# Mutating a nanobody against an ANTAR domain-containing protein

The target is an ANTAR domain-containing protein from *Actinophytocola*.

Target sequence: MIDHSELVMSVSQRADVDADTARAAISAVTGTFARHMLNEARERLATALPDTARYAATTLGEIESPDGEQVIEEVAEQLDTTPERARRLSQAVLGALDEAEPGLVDLPTGLRQALEPA

Starting nanobody, numbered sequentially along the chain: QVQLQESGGGLVQAGGSLRLSCAASGNIFSIKSTGWYRQAPGKERELVASIFDEYFTHYADSVKGRFTISRDNAKNTVYLQMNSLKPEDTAVYYCAASTKFLALPAPFKPEKYPYWGQGTQVTVSS

Modelled complex:
Amino acid sequence: MIDHSELVMSVSQRADVDADTARAAISAVTGTFARHMLNEARERLATALPDTARYAATTLGEIESPDGEQVIEEVAEQLDTTPERARRLSQAVLGALDEAEPGLVDLPTGLRQALEPA
Amino acid sequence: QVQLQESGGGLVQAGGSLRLSCAASGNIFSIKSTGWYRQAPGKERELVASIFDEYFTHYADSVKGRFTISRDNAKNTVYLQMNSLKPEDTAVYYCAASTKFLALPAPFKPEKYPYWGQGTQVTVSS
């Protein structure tokens, strides 16, 4: 299981946001990512996350071919923020998780590429 | 489609304690954030505390160190433990819930919460 405090600090540093914003971003982004993952990958992600973020990642949702902009808009809606800020926060969460446990965030290739910087 | 029910209010002397409960029913999985608000006579409703996971809690400055918000997911209930109560804590306390993770801009305004309970009266005598 990933250390919650270290994850929050990493996201906060990567996105240049306070700890409360980082916590909200972790929950919204991991929950959104989980809805676009195959069941086995979703379960691995949920098991590695802190308890409350695990709940968000275990909530069932649609498994469809994702549009990266739709994923960013979904995060923006859940965080009540702009798409631009949601993209930055999504990238920070993805980067923090990739560093903490490479291979953990097993997103469809198209979605991962859409979320990465150009 | 989400119903919230507060309980635990009452009359207590200054220095005393009360624990408020907010039980949720209906489409409970849509709830991302829960907060406690209070409204004293002649005043606007103000945030007391909010929670969306065990690591994110927020408190108004006036209650920090005295009040604790917590959540029991098995019972779909959010609690507000109120210690060292003061006469100025006298108000109707409301439970509110949102489908959003409320930590980003203007995060605790009442209009960000679509679901509200009926309120429970807390009276602190001197």
């Amino acid at each position: 299981m990933i250390d919650h405090s270290e994850l929050v600090m990493s996201v906060s540093q990567r996105a240049d946001v306070d700890a409360d914003t980082a916590r909200a971003a972790i929950s919204a982004v991991t929950g959104t990512f989980a809805r676009h993952m195959l069941n086995e990958a979703r379960e691995r992600l949920a098991t590695a996350l802190p308890d409350t973020a695990r709940y968000a990642a275990t909530t069932l949702g649609e498994i469809e071919s994702p549009d990266g902009e739709q994923v960013i808009e979904e995060v923006a809606e859940q965080l009540d923020t702009t798409p631009e800020r949601a993209r930055r926060l999504s990238q920070a969460v993805l980067g923090a998780l990739d560093e903490a446990e490479p291979g953990l965030v097993d997103l469809p290739t198209g979605l991962r590429q859409a979320l990465e910087p150009a | 489609q989400v119903q919230l029910q507060e309980s635990g209010g009452g009359l207590v002397q200054a220095g005393g304690s009360l624990r408020l409960s907010c039980a949720a029913s209906g489409n409970i999985f849509s709830i991302k954030s829960t907060g406690w608000y209070r409204q004293a006579p002649g005043k606007e409703r103000e945030l007391v505390a909010s929670i969306f996971d065990e690591y994110f809690t927020h408190y108004a400055d006036s209650v920090k160190g005295r009040f604790t918000i917590s959540r029991d997911n098995a019972k779909n209930t959010v609690y507000l433990q109120m210690n060292s109560l003061k006469p100025e804590d006298t108000a109707v306390y409301y439970c509110a819930a949102s489908t959003k993770f409320l930590a980003l801009p203007a995060p605790f305004k009442p209009e960000k919460y679509p679901y509200w309970g009926q309120g429970t009266q807390v009276t602190v005598s001197s």

Every structure and binding outcome below comes from prediction, with no experimental measurement.

## Variant 1: F52I

The mutation F52I, in the binder's CDR2, is predicted to weaken binding relative to the starting design. F52 rests against target R23 and A24, on a helix, while the isoleucine variant has no reliable placement. A flat ring may cover this surface better than a smaller, branched side chain.

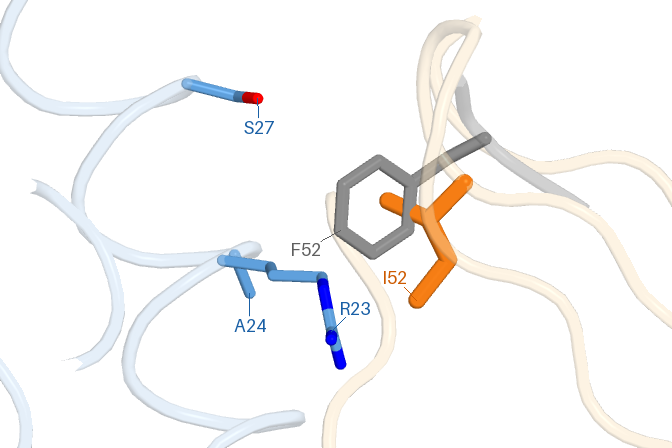
F52I near target R23, A24 and S27, with the old side chain gray, the new one orange and target residues blue. Each close-up shows one of several predicted models, with close polar atoms joined by dashes; the text goes by what most predictions agree on, which may be fewer bonds.

## Variant 2: Y55R/L104G

Y55R/L104G gives a predicted loss. Binder Y55, in CDR2, lies against target H4, and L104, in CDR3, meets target T21 and L79. The new complex is uncertain, and either the added charge or the missing leucine side chain could be responsible.

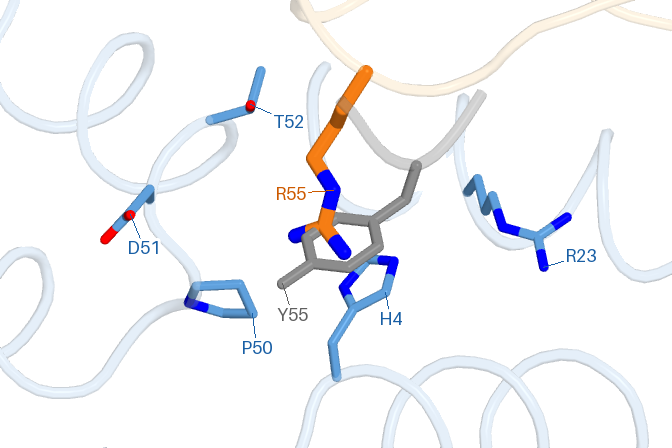
Y55R, superimposed on the earlier design's pose, with target H4, R23, P50, D51 and T52.

## Variant 3: K100G/P105Q

Together, the CDR3 mutations K100G/P105Q are predicted to diminish binding greatly. Binder K100 forms a salt bridge with target D80, whereas P105 has no consistent partner. No dependable pose emerges, but glycine cannot make that bridge, and both mutations could loosen the loop.

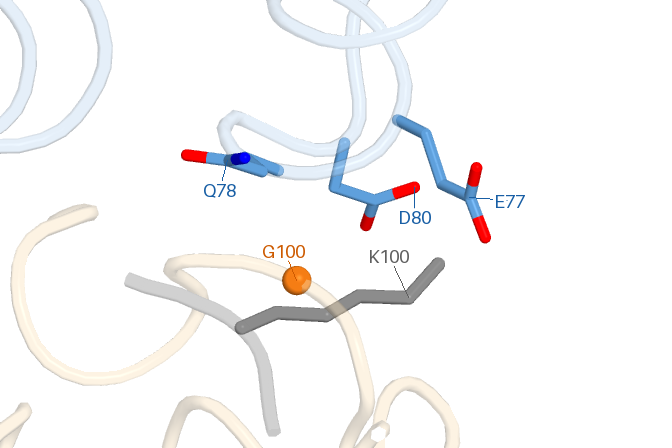
K100G beside target E77, Q78 and D80.

## Variant 4: Y55Q

Changing the binder by Y55Q brings a predicted loss. The tyrosine touches target H4, and where glutamine would sit is unclear. Glutamine can still form hydrogen bonds, so the aromatic ring may be what matters.

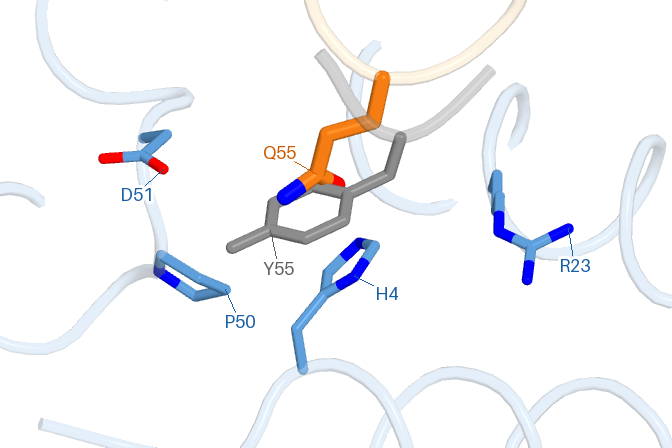
Y55Q with target H4, R23, P50 and D51.

## Variant 5: K100R

K100R is predicted to weaken binding. Arginine keeps the charge that pairs the lysine with target D80, yet the variant cannot be placed with confidence. Charge alone seems insufficient, perhaps because arginine's broad tip fits less well.

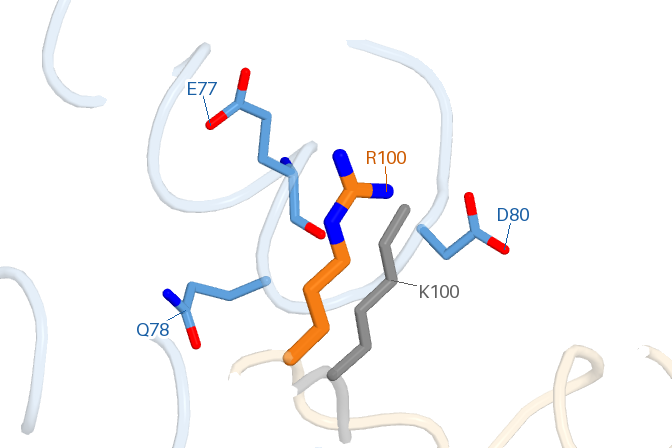
K100R near target E77, Q78 and D80.

## Variant 6: F29S/L104I

The pair F29S/L104I yields a predicted loss. Binder F29, in CDR1, has no stable contact at this stage, while L104 leans on target T21 and L79. With the new pose unresolved, a change in CDR1 shape cannot be distinguished from an effect of isoleucine's branching.

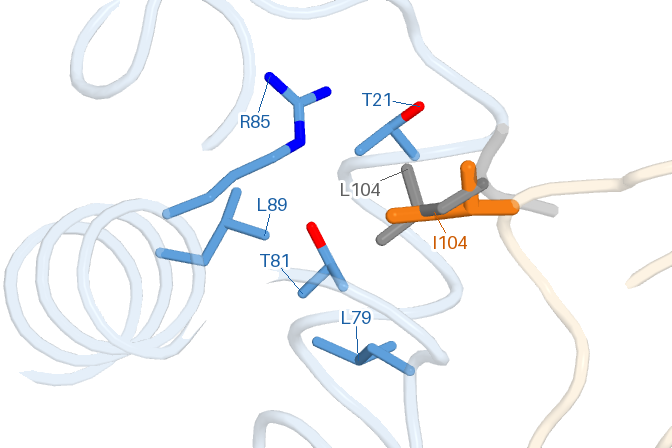
L104I among target T21, L79, T81, R85 and L89.

## Variant 7: D53L

In CDR2, D53L is predicted to diminish binding, so the starting design remains the best so far. The aspartate only grazes target S27, and the leucine variant lacks a trustworthy pose. So light a contact does little to explain the loss.

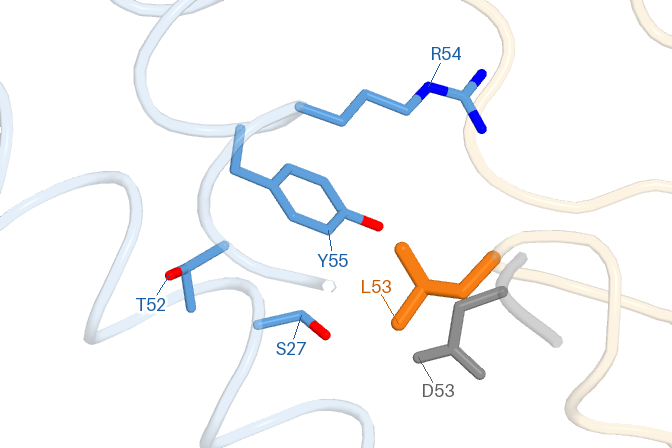
D53L beside target S27, T52, R54 and Y55.

## Variant 8: F56Y/F101Y

F56Y/F101Y is predicted to strengthen binding, and both mutations are carried forward. In CDR2, binder residue 56 keeps its contact with target D20 and adds R23. In CDR3, residue 101 still lies against target S27, A28 and Q78, with a backbone-to-backbone hydrogen bond to Q78. It now also reaches A24 and hydrogen-bonds to the target's Y55.

Nearby, binder K100 trades its salt bridge with target D80 for a hydrogen bond to the backbone of E77. Tyrosine preserves each ring while adding a hydroxyl, which plausibly suits this partly polar surface, but neither mutation can be credited alone.

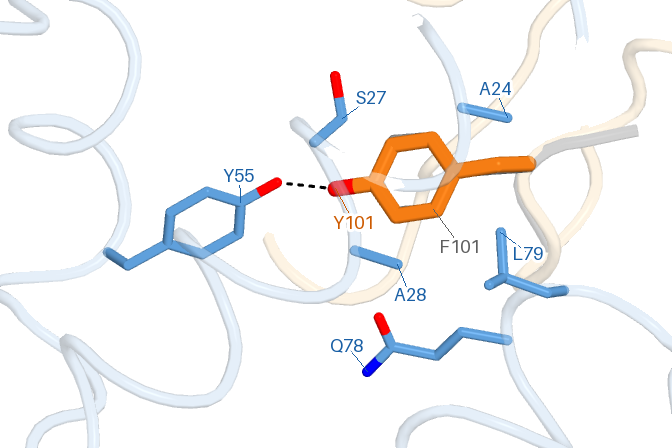
F101Y among target A24, S27, A28, Y55, Q78 and L79.

## Variant 9: F52T/Y56F

Against the best design so far, F52T/Y56F produces a large predicted loss. It removes the ring that covers target R23 and A24, and reverts the tyrosine that meets target D20 and R23. The resulting pose is uncertain. The loss agrees with F52I, although the reversion may contribute.

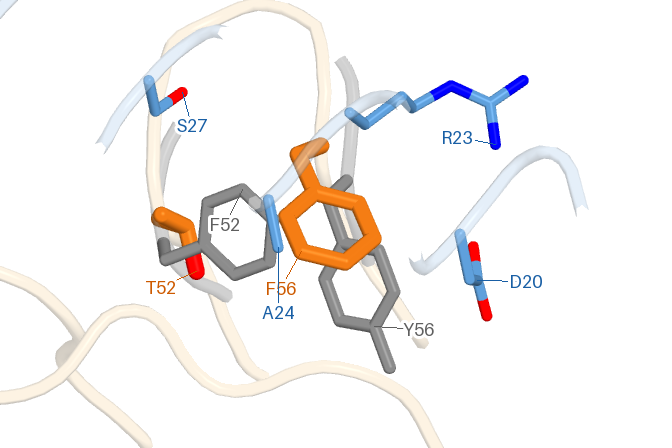
F52T/Y56F with target D20, R23, A24 and S27.

## Variant 10: F52W

F52W is predicted to weaken binding. Phenylalanine's fit against target R23 and A24 gives way to a complex that cannot be modelled reliably. Since both isoleucine and the larger tryptophan fare worse, this position appears to select for size and shape.

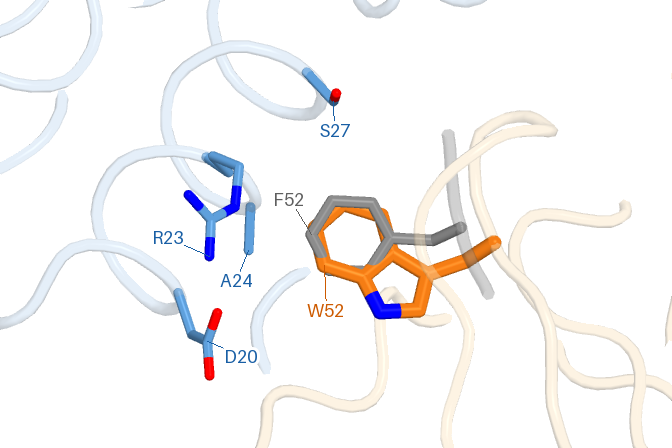
F52W near target D20, R23, A24 and S27.

## Variant 11: D53K

The charge reversal D53K leads to a large predicted loss. In the best design so far, binder D53 hydrogen-bonds to target S27 but sits near the similarly negative target D51. Lysine might seem to relieve that repulsion, yet no convincing pose results. The short hydrogen-bond acceptor may be worth more than matching charges.

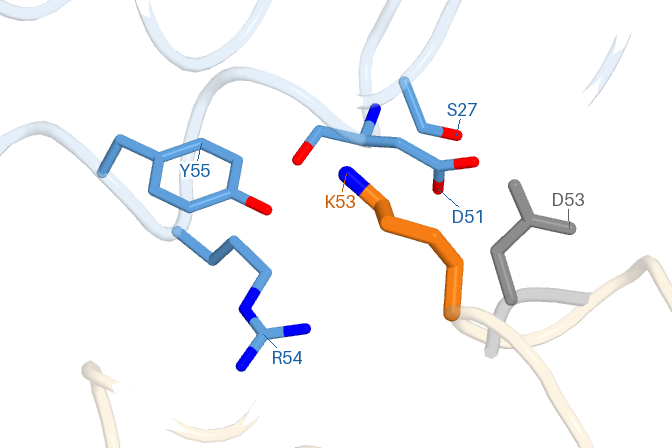
D53K, overlaid on the earlier design's pose, with target S27, D51, R54 and Y55.

## Variant 12: L104S

L104S is predicted to boost binding and joins F56Y/F101Y in the best design so far. Before this mutation, the leucine has already left target T21 and L79 and merely brushes D20. Serine does the same, while binder K100 regains its salt bridge with target D80.

A small polar residue may suit the acidic neighbor better than an underused hydrophobic one. The earlier losses with L104G and L104I do not contradict this, since each came with another mutation and replaced a leucine that was still engaged.

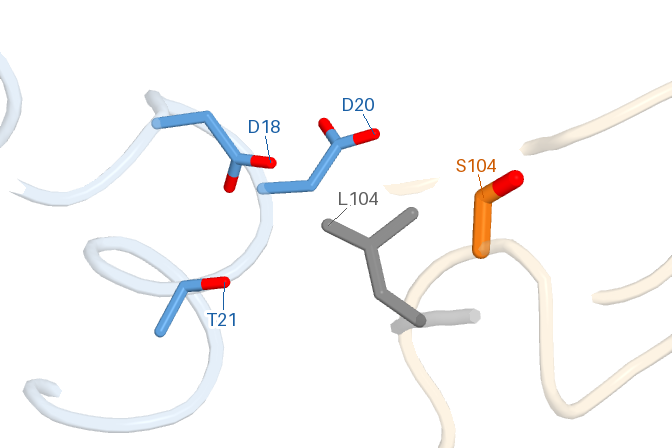
L104S beside target D18, D20 and T21.

## Variant 13: K32H/Y101A

K32H/Y101A is predicted to weaken binding sharply. Binder K32, in CDR1, touches target Q78, and Y101 spans target A24, S27, A28 and Q78. The variant has no well-defined placement. Losing the ring is a likely cause, but the effect of K32H cannot be separated from it.

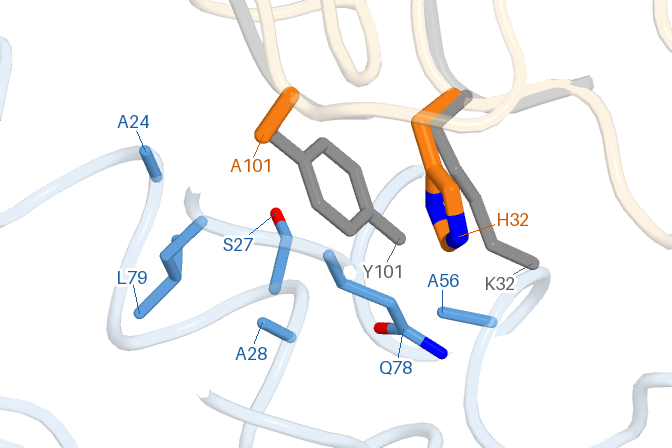
K32H/Y101A, superimposed on the earlier design's pose, with target A24, S27, A28, A56, Q78 and L79.

## Variant 14: D53Y

With D53Y, the predicted loss is large. The aspartate hydrogen-bonds to target S27, while the tyrosine's contacts cannot be assigned. Hydrophobic, positive and aromatic replacements have all fared worse here, suggesting a need for a compact polar side chain.

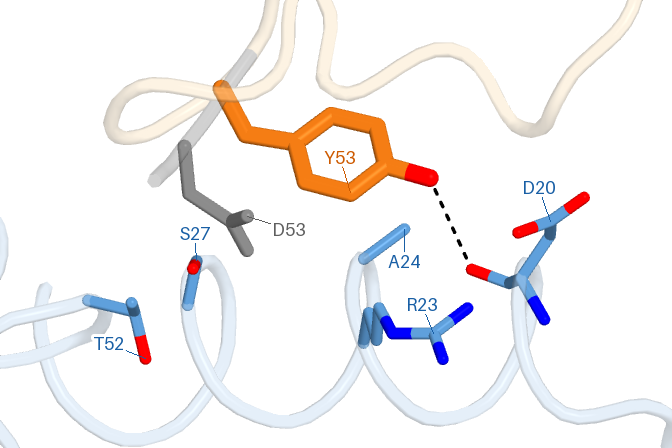
D53Y near target D20, R23, A24, S27 and T52.

## Variant 15: Y56D/Y101I

Y56D/Y101I is predicted to diminish binding greatly. Binder residue 56 exchanges contact with target D20 for a salt bridge to R23. I101 retains contact with target A24, S27 and A28 and the backbone bond to Q78, but no longer nestles against Q78. Binder D53 also loses its hydrogen bond to target S27.

A new salt bridge thus does not guarantee a predicted gain. It apparently cannot offset the other changes, though each mutation's share is unknown.

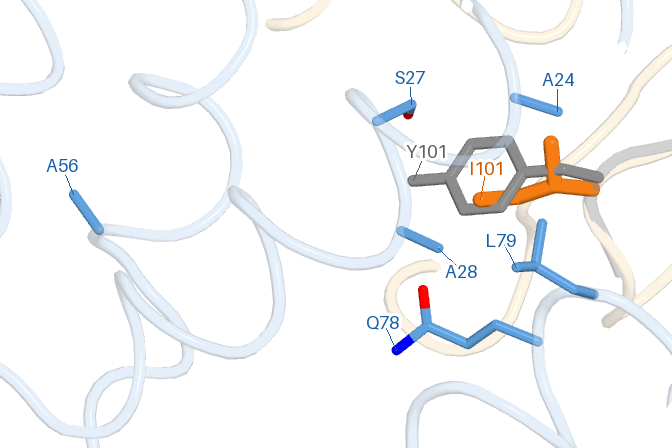
Y101I among target A24, S27, A28, A56, Q78 and L79.

## Variant 16: Y101H

On its own, Y101H causes a large predicted loss. Tyrosine reaches from target A24, S27 and A28 across to Q78, whereas the histidine variant finds no dependable pose. This isolates the importance of position 101, where a smaller, more polar ring probably fills the space poorly.

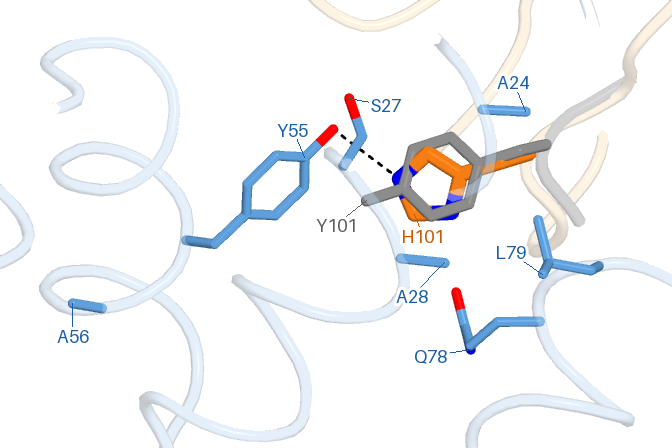
Y101H with target A24, S27, A28, Y55, A56, Q78 and L79.

## Variant 17: Y55G

The binder mutation Y55G is predicted to weaken binding severely. It deletes the side chain resting on target H4 and leaves the complex uncertain. As with glutamine, the missing ring may be responsible, and glycine could also make CDR2 more flexible.

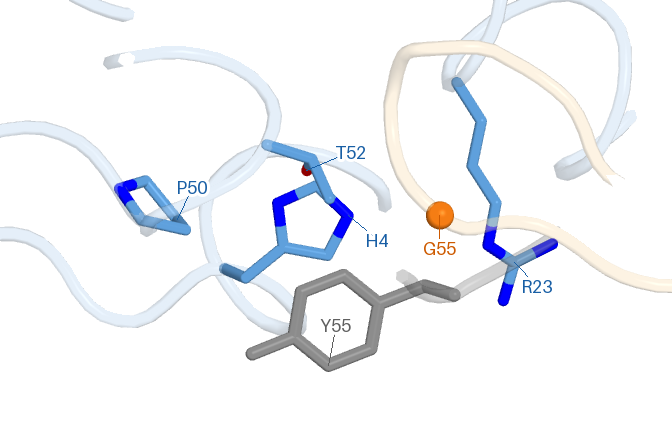
Y55G, overlaid on the earlier design's pose, with target H4, R23, P50 and T52.

## Variant 18: K109R

In CDR3, K109R gives a predicted gain and is kept. Neither lysine nor arginine makes lasting contact with the target, but other contacts shift. Binder Y55 moves from target H4 to T52, and binder Y56 from target D20 to H4. Binder E54 is no longer near the like-charged target D51, although binder K32 now approaches the positive target R35. The effect is presumably indirect, and the contacts do not establish its cause.

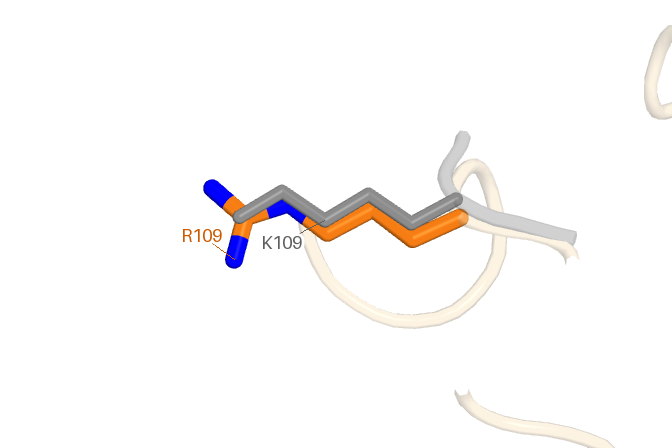
K109R, with no target residue close enough to be drawn.

## The resulting design

The best design overall carries F56Y/F101Y/L104S/K109R. It represents a large predicted gain over the start, with moderate confidence in the modelled interface.

Final sequence: QVQLQESGGGLVQAGGSLRLSCAASGNIFSIKSTGWYRQAPGKERELVASIFDEYYTHYADSVKGRFTISRDNAKNTVYLQMNSLKPEDTAVYYCAASTKYLASPAPFRPEKYPYWGQGTQVTVSS

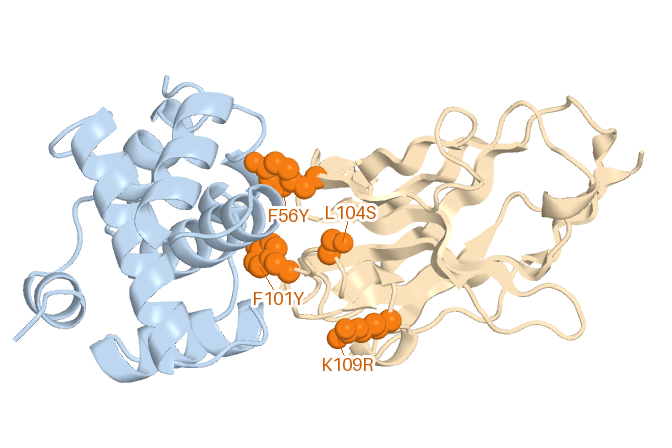
The whole final complex, with the target pale blue, the binder pale orange and side chains that differ from the start as orange spheres.

## What this target wants from a binder

The predictions favor aromatic side chains of particular sizes along the target helix that includes R23 to A28. Binder F52 covers target R23 and A24, while binder Y101 links that helix to target Q78 and bonds to its backbone. Tyrosines at binder positions 55 and 56 extend this surface to target T52, with Y56 also meeting H4 and R23. The evidence for Y56 comes only from paired mutations.

Around the rings, the models prefer specific polar partners. Binder D53 hydrogen-bonds to target S27, and lysines face the target's acidic patch: in the final design, K100 pairs with target E77 and the unmutated K112 with target D80. With the new tyrosines present, serine is favored over leucine at binder position 104, whose backbone ends up hydrogen-bonded to target D20. Arginine is favored at 109 despite having no steady contact.

The predictions argue against shrinking or enlarging binder F52, removing the ring of binder Y55, placing a smaller residue at 101 or a bulkier one at 53, and assuming that arginine can stand in for K100.